Side-chain replacements in a minibinder against a GGDEF domain-containing protein

Target, a GGDEF domain-containing protein from unclassified Caudoviricetes: MKKLTREELIELVKELSIDWTGAYNRNYKIDLEEYEIVYIDLNDLKEFNDKLGHLEGDVYIQYTVNLIKAHLHPEKDILIRWGGDEFVVISDIAYNLCNTLNIYPELSCGYGKGKTIEEAIVQADSMMYKNKKSKKLRYSKED

Starting binder, 68 residues: SDQERARRLLARIKELLRKARAGEIDSYEFYRQRSEAAAELAYLLQYADVDDDLLREIEYVFEEAKQQ

The two are predicted to dock like this:
């Protein structure tokens, strides 16, 4: 068995920083001068369409995380689970990524930037909430 | 110190492994707590001055935690 280099050990530990959802734990940190982020909330499938929403909550979370990850660069973009239904993507193309991800009815996204992730979330929050409200009304009308 | 912080995080993983093998926590709680400690250690290792003996111990324990 080969001994890992320091860099390889860091990558092993980073791999284990990913929880069962497939996102990094909230304690995962990267030092940046400025964070550009997509703040993402998962829409409640029951509120939009419960005919296709017979999925268990854990399966739904994994499905939606896979939708997000399909648009991410595996080495440049960082996906963090910020709360139960909340995710943050750190990306140098976060603005465009936010617009792309908002296409999905499962996701409500806002773009923000700041010197901390928390500051960036504050900026992103109104856009994310507006998109969430709009999608909830649209799917309620379809039911 | 950074070395002391690394040792505390390593001790947390060792305790999680013990609890999981003893059936004292379920796999959800194991993975959740593992990810918390690993995230803190990943950041620390990027800049900390941690000696080779501790790096080898971290490697051994985290390989075991990955297999759990």
């Amino acid at each position: 068995m080969k001994k890992l280099t320091r860099e390889e050990l860091i990558e092993l530990v980073k791999e284990l920083s990913i929880d069962w959802t497939g996102a990094y734990n909230r304690n995962y940190k990267i030092d940046l001068e400025e964070y550009e982020i997509v703040y993402i909330d998962l829409n409640d499938l029951k509120e939009f369409n419960d005919k296709l929403g017979h999925l268990e909550g854990d399966v739904y979370i994994q499905y939606t995380v896979n939708l997000i990850k399909a648009h991410l660069h595996p080495e440049k973009d960082i996906l963090i689970r910020w709360g139960g239904d909340e995710f943050v993507v750190i990306s140098d193309i976060a603005y465009n990524l936010c617009n792309t991800l908002n296409i999905y009815p499962e996701l409500s996204c806002g773009y923000g930037k700041g010197k901390t992730i928390e500051e960036a979330i504050v900026q992103a929050d109104s856009m994310m909430y507006k998109n969430k409200k709009s999608k909830k009304l649209r799917y309620s009308k379809e039911d | 110190s950074d070395q002391e912080r690394a040792r505390r995080l390593l001790a947390r993983i060792k305790e999680l492994l013990r609890k999981a093998r003893a059936g004292e926590i379920d796999s959800y709680e194991f993975y959740r707590q593992r990810s918390e400690a690993a995230a803190e250690l990943a950041y620390l290792l990027q800049y900390a001055d941690v000696d080779d003996d501790l790096l080898r111990e971290i490697e051994y324990v985290f390989e075991e935690a990955k297999q759990q």

The site centres on a target helix that exposes hydrophobic Leu9, Ile10, Leu12, Val13 and Leu16, with charged Arg6, Lys14 and Glu15 alongside. Neighbouring loops supply Lys3, Leu4, Trp20 and a largely polar stretch from Asn25 to Asp31. The binder covers this surface with its second and third helices. All structures and effects described here are computed predictions, and real binding may differ.

Each mutant is made from, and compared with, the best design so far, called the parent.

Q: Does the E36Q mutant bind the target more tightly than the parent does?

A: No, it is predicted to bind far less tightly. Glu36, in the binder's second helix, rests against target Asn25. Glutamine keeps the shape and removes the charge, yet the mutant has no reliably modelled position on the target. The Asn25 contact alone does not explain so large an effect.

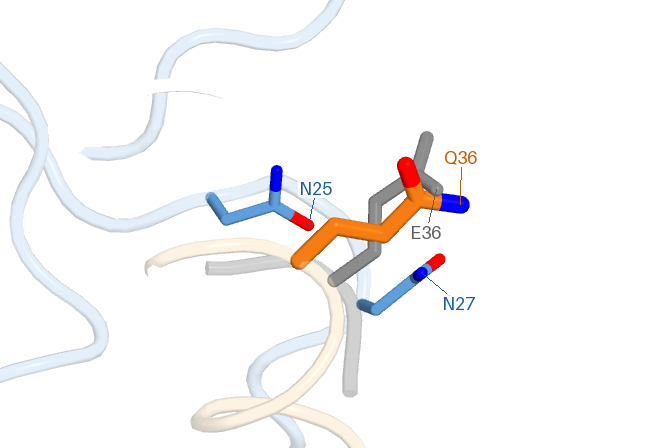
E36Q beside target Asn25 and Asn27, with the old side chain gray, the new one orange and the target's residues blue. Here and below, any dashes link polar atoms that lie close in one sampled model; a bond that most other predictions lack is treated as absent in the text.

Q: Does binding survive E59F intact?

A: No, predicted binding weakens sharply. Glu59, in the binder's third helix, touches target Lys3 and Leu4 and hydrogen-bonds to the Leu4 backbone. A phenylalanine side chain cannot make that bond, which may be why no dependable complex emerges.

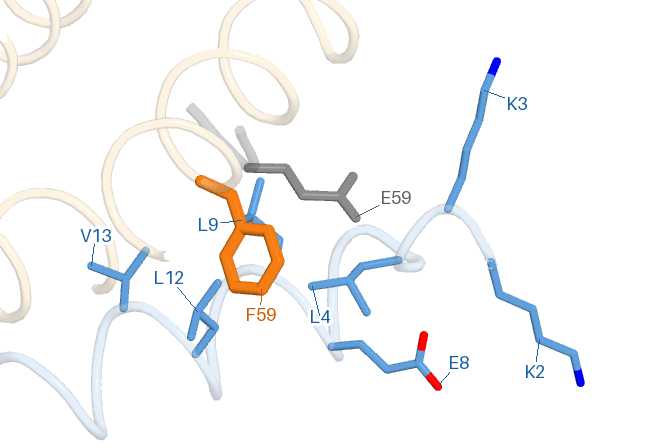
E59F laid onto the parent's pose, near target Lys3, Leu4, Leu9 and Leu12.

Q: How does E36K affect the thermodynamic favourability of binding?

A: It is predicted to fall steeply. The replacement reverses the charge next to target Asn25, and the binder's placement becomes uncertain. This parent seems to prefer glutamate here to either a neutral amide or a positive charge.

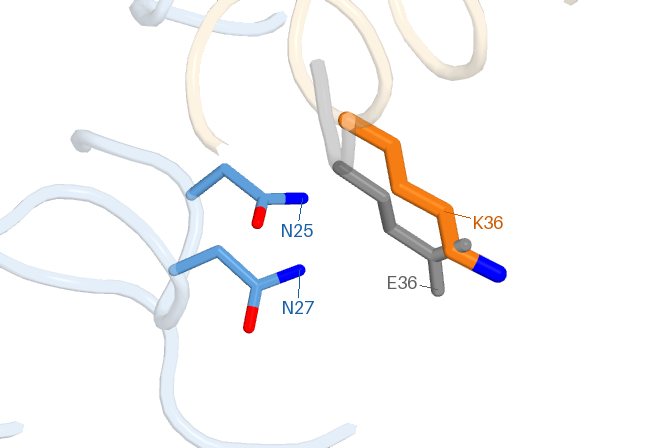
E36K beside target Asn25 and Asn27.

Q: Does I58V give a tighter complex than the parent forms?

A: No, the computed binding is weaker. Valine in the third helix still touches target Leu9, as isoleucine does, but with one carbon fewer. Elsewhere, binder Ser35 and Glu36 stop packing against target Asn25, and binder Tyr43 loses its hydrogen bond to target Asp31. The smaller side chain may let the whole binder shift.

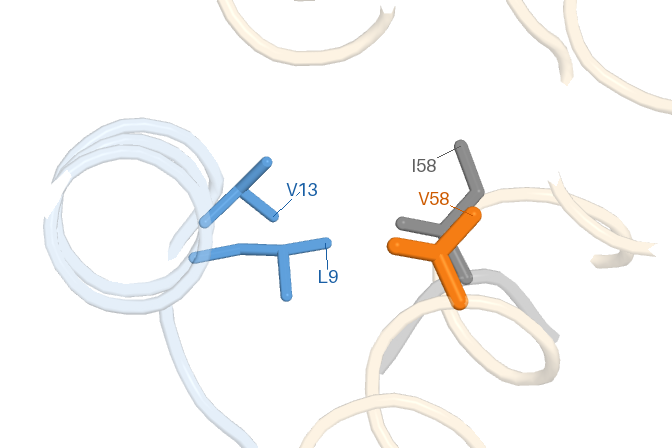
I58V with target Leu9 and Val13.

Q: Does binding stay intact when Q46R and K66M are made together?

A: No, it is expected to weaken greatly, and the bound arrangement is unclear. In the parent, Gln46 of the second helix only grazes target Ile10 and Lys14, while Lys66 of the third lies against target Leu16 and forms a salt bridge with Glu15. Methionine cannot keep that bridge, and arginine may repel target Lys14. Either could be responsible.

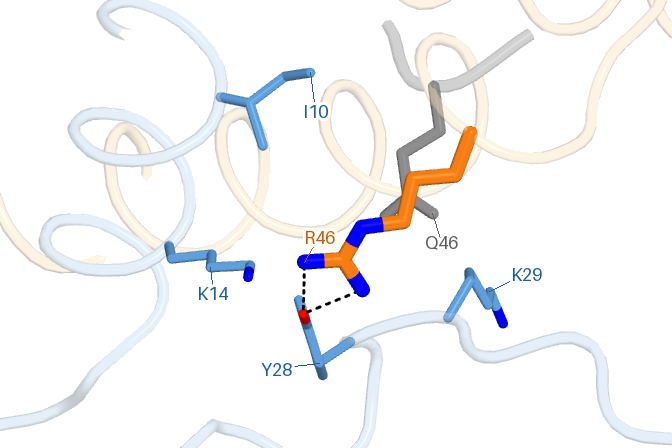
Q46R with target Ile10, Lys14, Tyr28 and Lys29.

Q: What do R34L and L45W together do to the favourability of binding?

A: The predicted favourability drops a long way, and no convincing complex forms. In the parent's second helix, Arg34 leans on target Leu16, while Leu45 meets target Ile10 and makes a backbone hydrogen bond to Arg6. Tryptophan may be too bulky for that spot, though its effect cannot be separated from the loss of arginine.

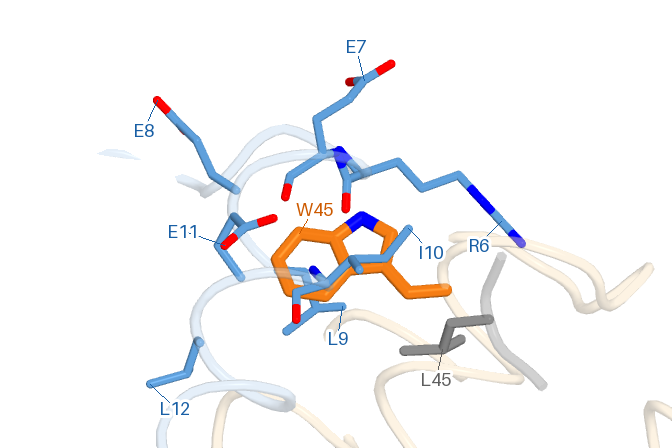
L45W laid onto the parent's pose, beside target residues Arg6 to Leu12.

Q: Does the E63R mutant bind more tightly than the parent?

A: Yes, it is predicted to bind more tightly. Glu63, in the binder's third helix, touches target Leu12, whereas arginine reaches Met1 and Leu4 at the start of the target chain. Its long side chain, tipped with hydrogen-bond donors, plausibly suits a loop with exposed backbone carbonyls. This mutant becomes the parent.

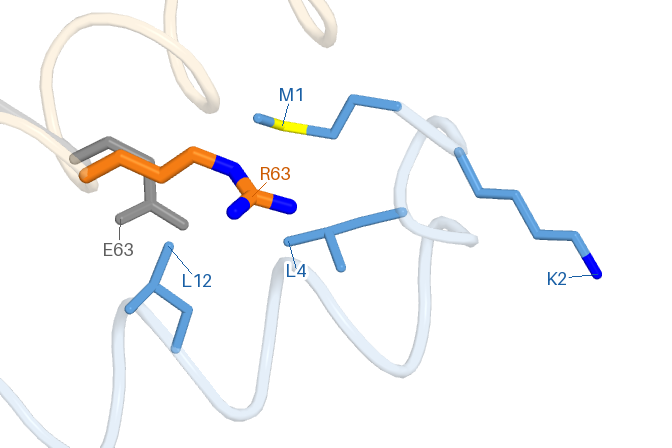
E63R with target Met1, Lys2, Leu4 and Leu12.

Q: Does binding come through E59F and K66H intact?

A: No, modelled binding is much weaker, with no settled placement. Phenylalanine removes the group through which binder Glu59 hydrogen-bonds to the target Leu4 backbone. Histidine, shorter and mostly neutral, is a poor stand-in for Lys66 in the salt bridge with target Glu15. Since E59F alone harms the earlier parent, the share due to K66H is unknown.

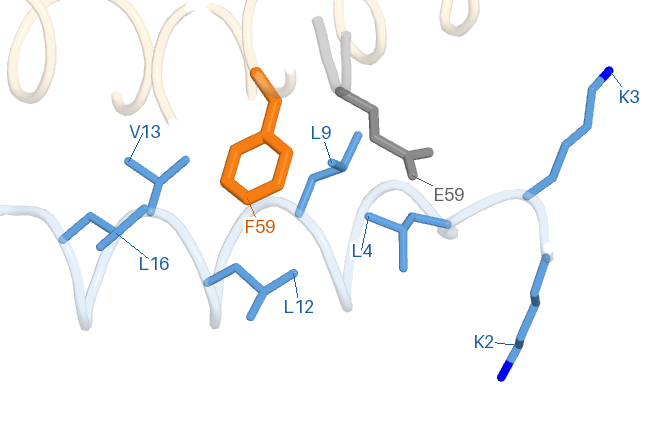
E59F among target Lys3, Leu4, Leu9, Leu12 and Leu16.

Q: How is the favourability of binding affected by R34E?

A: It is computed to go far down. Glutamate keeps the contact with target Leu16, and binder Tyr31 gains one there. However, hydrogen bonds vanish from binder Ser35, Glu40 and Tyr43 to target Asn25, Asn27 and Asp31, respectively. The charge reversal seems to disturb how the second helix meets the polar loop.

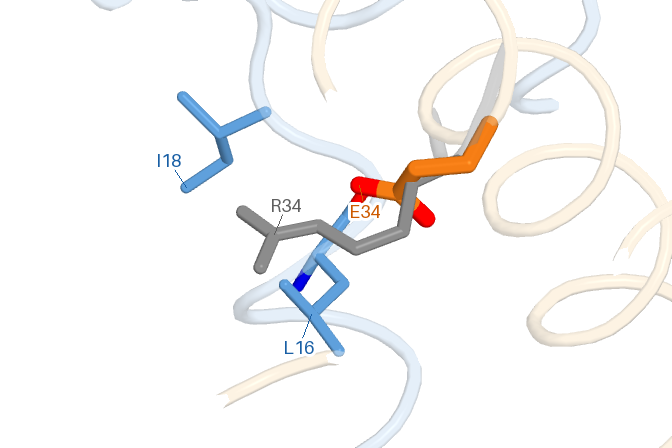
R34E with target Leu16 and Ile18.

Q: Does E36T make the binder hold the target more tightly?

A: No, its predicted hold is much looser. Threonine forms a hydrogen bond to target Asn25, where glutamate simply rests against it, so the contacts do not explain the loss. One possible cost is that threonine branches close to the backbone and fits poorly in helices.

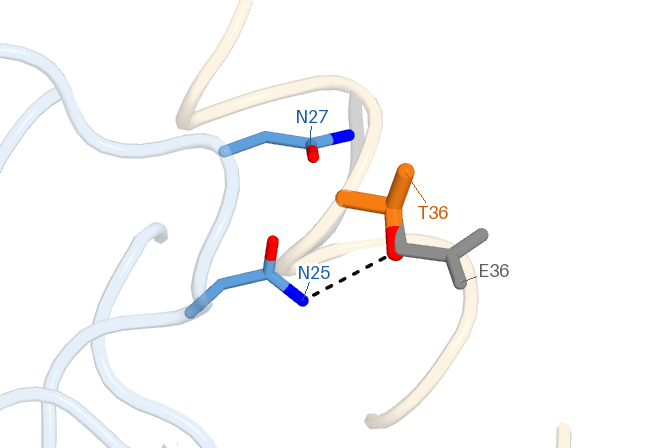
E36T beside target Asn25 and Asn27.

Q: Does binding survive L55V intact?

A: Yes, predicted binding is about the same. Leu55, in the binder's third helix, sits against target Leu9, while the shorter valine only brushes Leu9 and Arg6. Other binder residues appear to compensate: Glu59 meets target Leu9, Leu45 meets Val13, and Val50 makes a backbone hydrogen bond to Arg6. Meanwhile, binder Leu41 and Ala42 leave target Val13, and Ala42 also leaves Lys14. With no net gain, the parent keeps leucine.

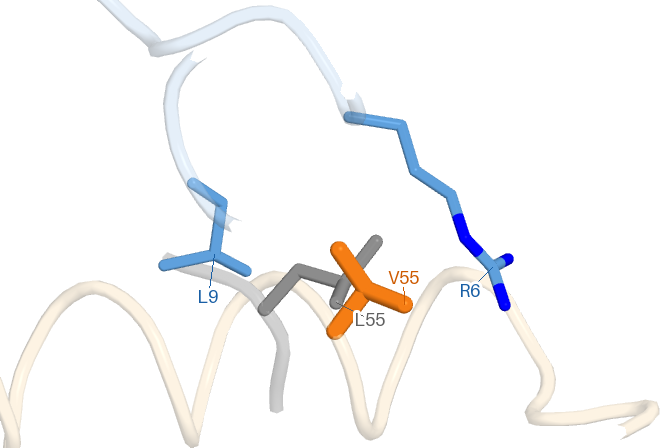
L55V with target Arg6 and Leu9.

Q: What happens to the favourability of binding with Q46E?

A: It is expected to fall sharply. Glutamate retains glutamine's contact with target Ile10 and adds a salt bridge to Lys14, but binder Glu40 loses its hydrogen bond to target Asn27. The new ion pair may not repay that loss and the cost of drawing a charge out of water.

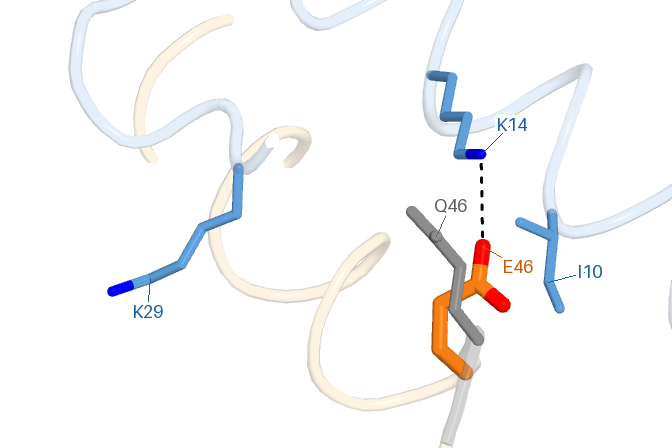
Q46E with target Ile10, Lys14 and Lys29.

Q: Does the mutant carrying Y31F and F62W bind more tightly than the parent?

A: No, less tightly in the prediction. Binder Tyr31, in the second helix, touches target Trp20, but phenylalanine there finds no lasting contact. In the third helix, Phe62 spans target Leu12, Val13 and Leu16, while tryptophan retains only Leu16. Binder Arg34, Leu55 and Lys66 also lose packing. The larger ring may fit the target helix poorly, although neither replacement is tested alone.

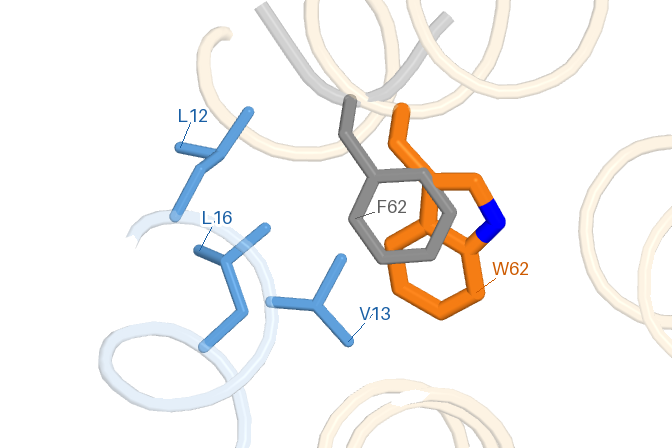
F62W with target Leu12, Val13 and Leu16.

Q: Does binding remain intact with Y28I and L45D?

A: No, it is predicted to weaken severely, and the binder cannot be placed with confidence. Isoleucine removes the second-helix ring that binder Tyr28 lays against target Trp20. Aspartate puts a charge where binder Leu45 meets hydrophobic target Ile10. That mismatch looks costly, but both replacements may contribute.

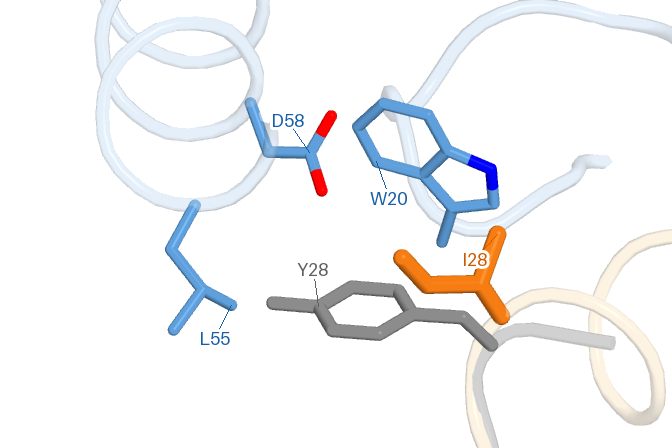
Y28I laid onto the parent's pose, near target Trp20, Leu55 and Asp58.

Q: How do Y28K and E36Q together affect the favourability of binding?

A: It is predicted to go up, and this mutant becomes the parent. Lysine preserves tyrosine's contact with target Trp20 and also reaches target Asp58 to form a salt bridge. Its hydrocarbon stem suits the ring, and its charged tip suits the acid. Binder Gln36 rests on target Asn25, as glutamate does. E36Q alone is very damaging in the starting design, so its effect may depend on having Lys28 or Arg63 present. The salt bridge is a plausible source of the gain, but the credit belongs to the pair.

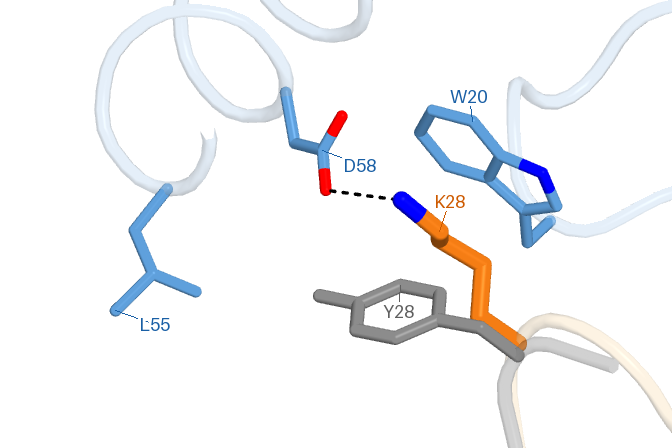
Y28K with target Trp20, Leu55 and Asp58.

Q: Does the A42P mutant bind more tightly than the parent?

A: No, it is modelled as binding less tightly. Proline keeps alanine's contacts with target Val13 and Lys14 and adds target Tyr28. Further along the second helix, binder Lys28 and Tyr31 lose their packing against target Asp58 and Trp20, respectively, and Ser35 loses its hydrogen bond to target Asn25. Proline lacks the backbone hydrogen that a helix needs, so a distortion could explain these distant losses.

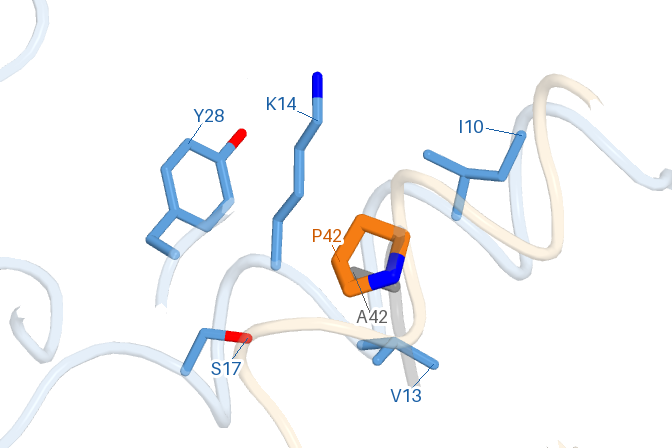
A42P among target Ile10, Val13, Lys14, Ser17 and Tyr28.

Q: Does binding survive A38S intact?

A: Yes, the computed binding is essentially unchanged. Like alanine, serine in the second helix fits against target Leu16 and Ser17 and makes a backbone hydrogen bond to Ser17. The added hydroxyl brings no evident benefit, and the parent keeps alanine.

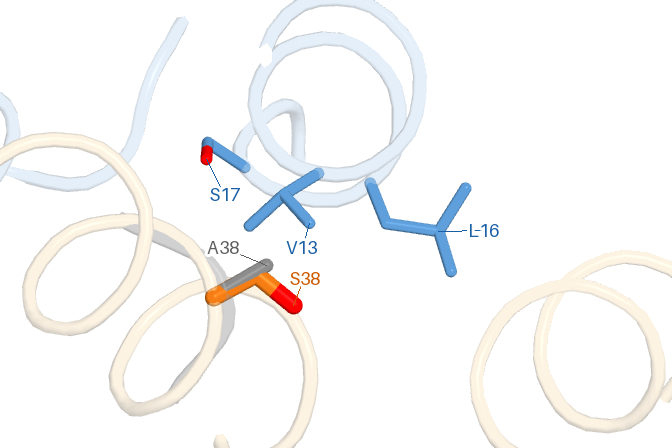
A38S with target Val13, Leu16 and Ser17.

The best design carries Y28K, E36Q and E63R, and is predicted to bind far better than the starting binder, with a confidently modelled interface: SDQERARRLLARIKELLRKARAGEIDSKEFYRQRSQAAAELAYLLQYADVDDDLLREIEYVFREAKQQ

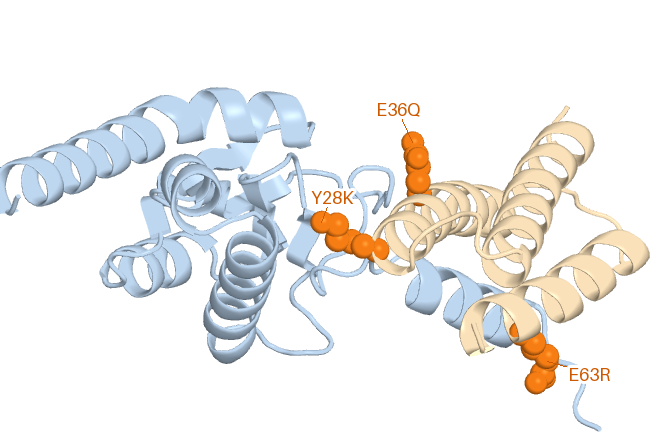
The final complex, with the target pale blue, the binder pale orange and the side chains changed by Y28K, E36Q and E63R as orange spheres.

The predictions favour a binder that meets the target's hydrophobic helix with closely fitted side chains: Ile58 against target Leu9, Leu45 against Ile10, and Phe62 across Leu12, Val13 and Leu16. Binder position 55 accepts leucine or valine. Where the second helix runs close to the target, small residues serve well, with alanine or serine at 38 and alanine at 42.

Around this core, they favour long polar side chains: binder Glu59 and Arg63 hydrogen-bonded to the backbone of target Leu4 and Lys2, and binder Lys66 and Lys28 paired with target Glu15 and Asp58, respectively. Lys28 is tested only alongside Gln36. The hydrogen bonds from binder Ser35, Glu40 and Tyr43 to the target's polar loop appear worth protecting, since several mutants with weaker predicted binding lose one or more.

In the binder, the predictions argue against glutamate at 34 or 46, lysine or threonine at 36, proline at 42, valine at 58 and phenylalanine at 59. They also caution against counting a new contact as a gain before checking the rest of the interface.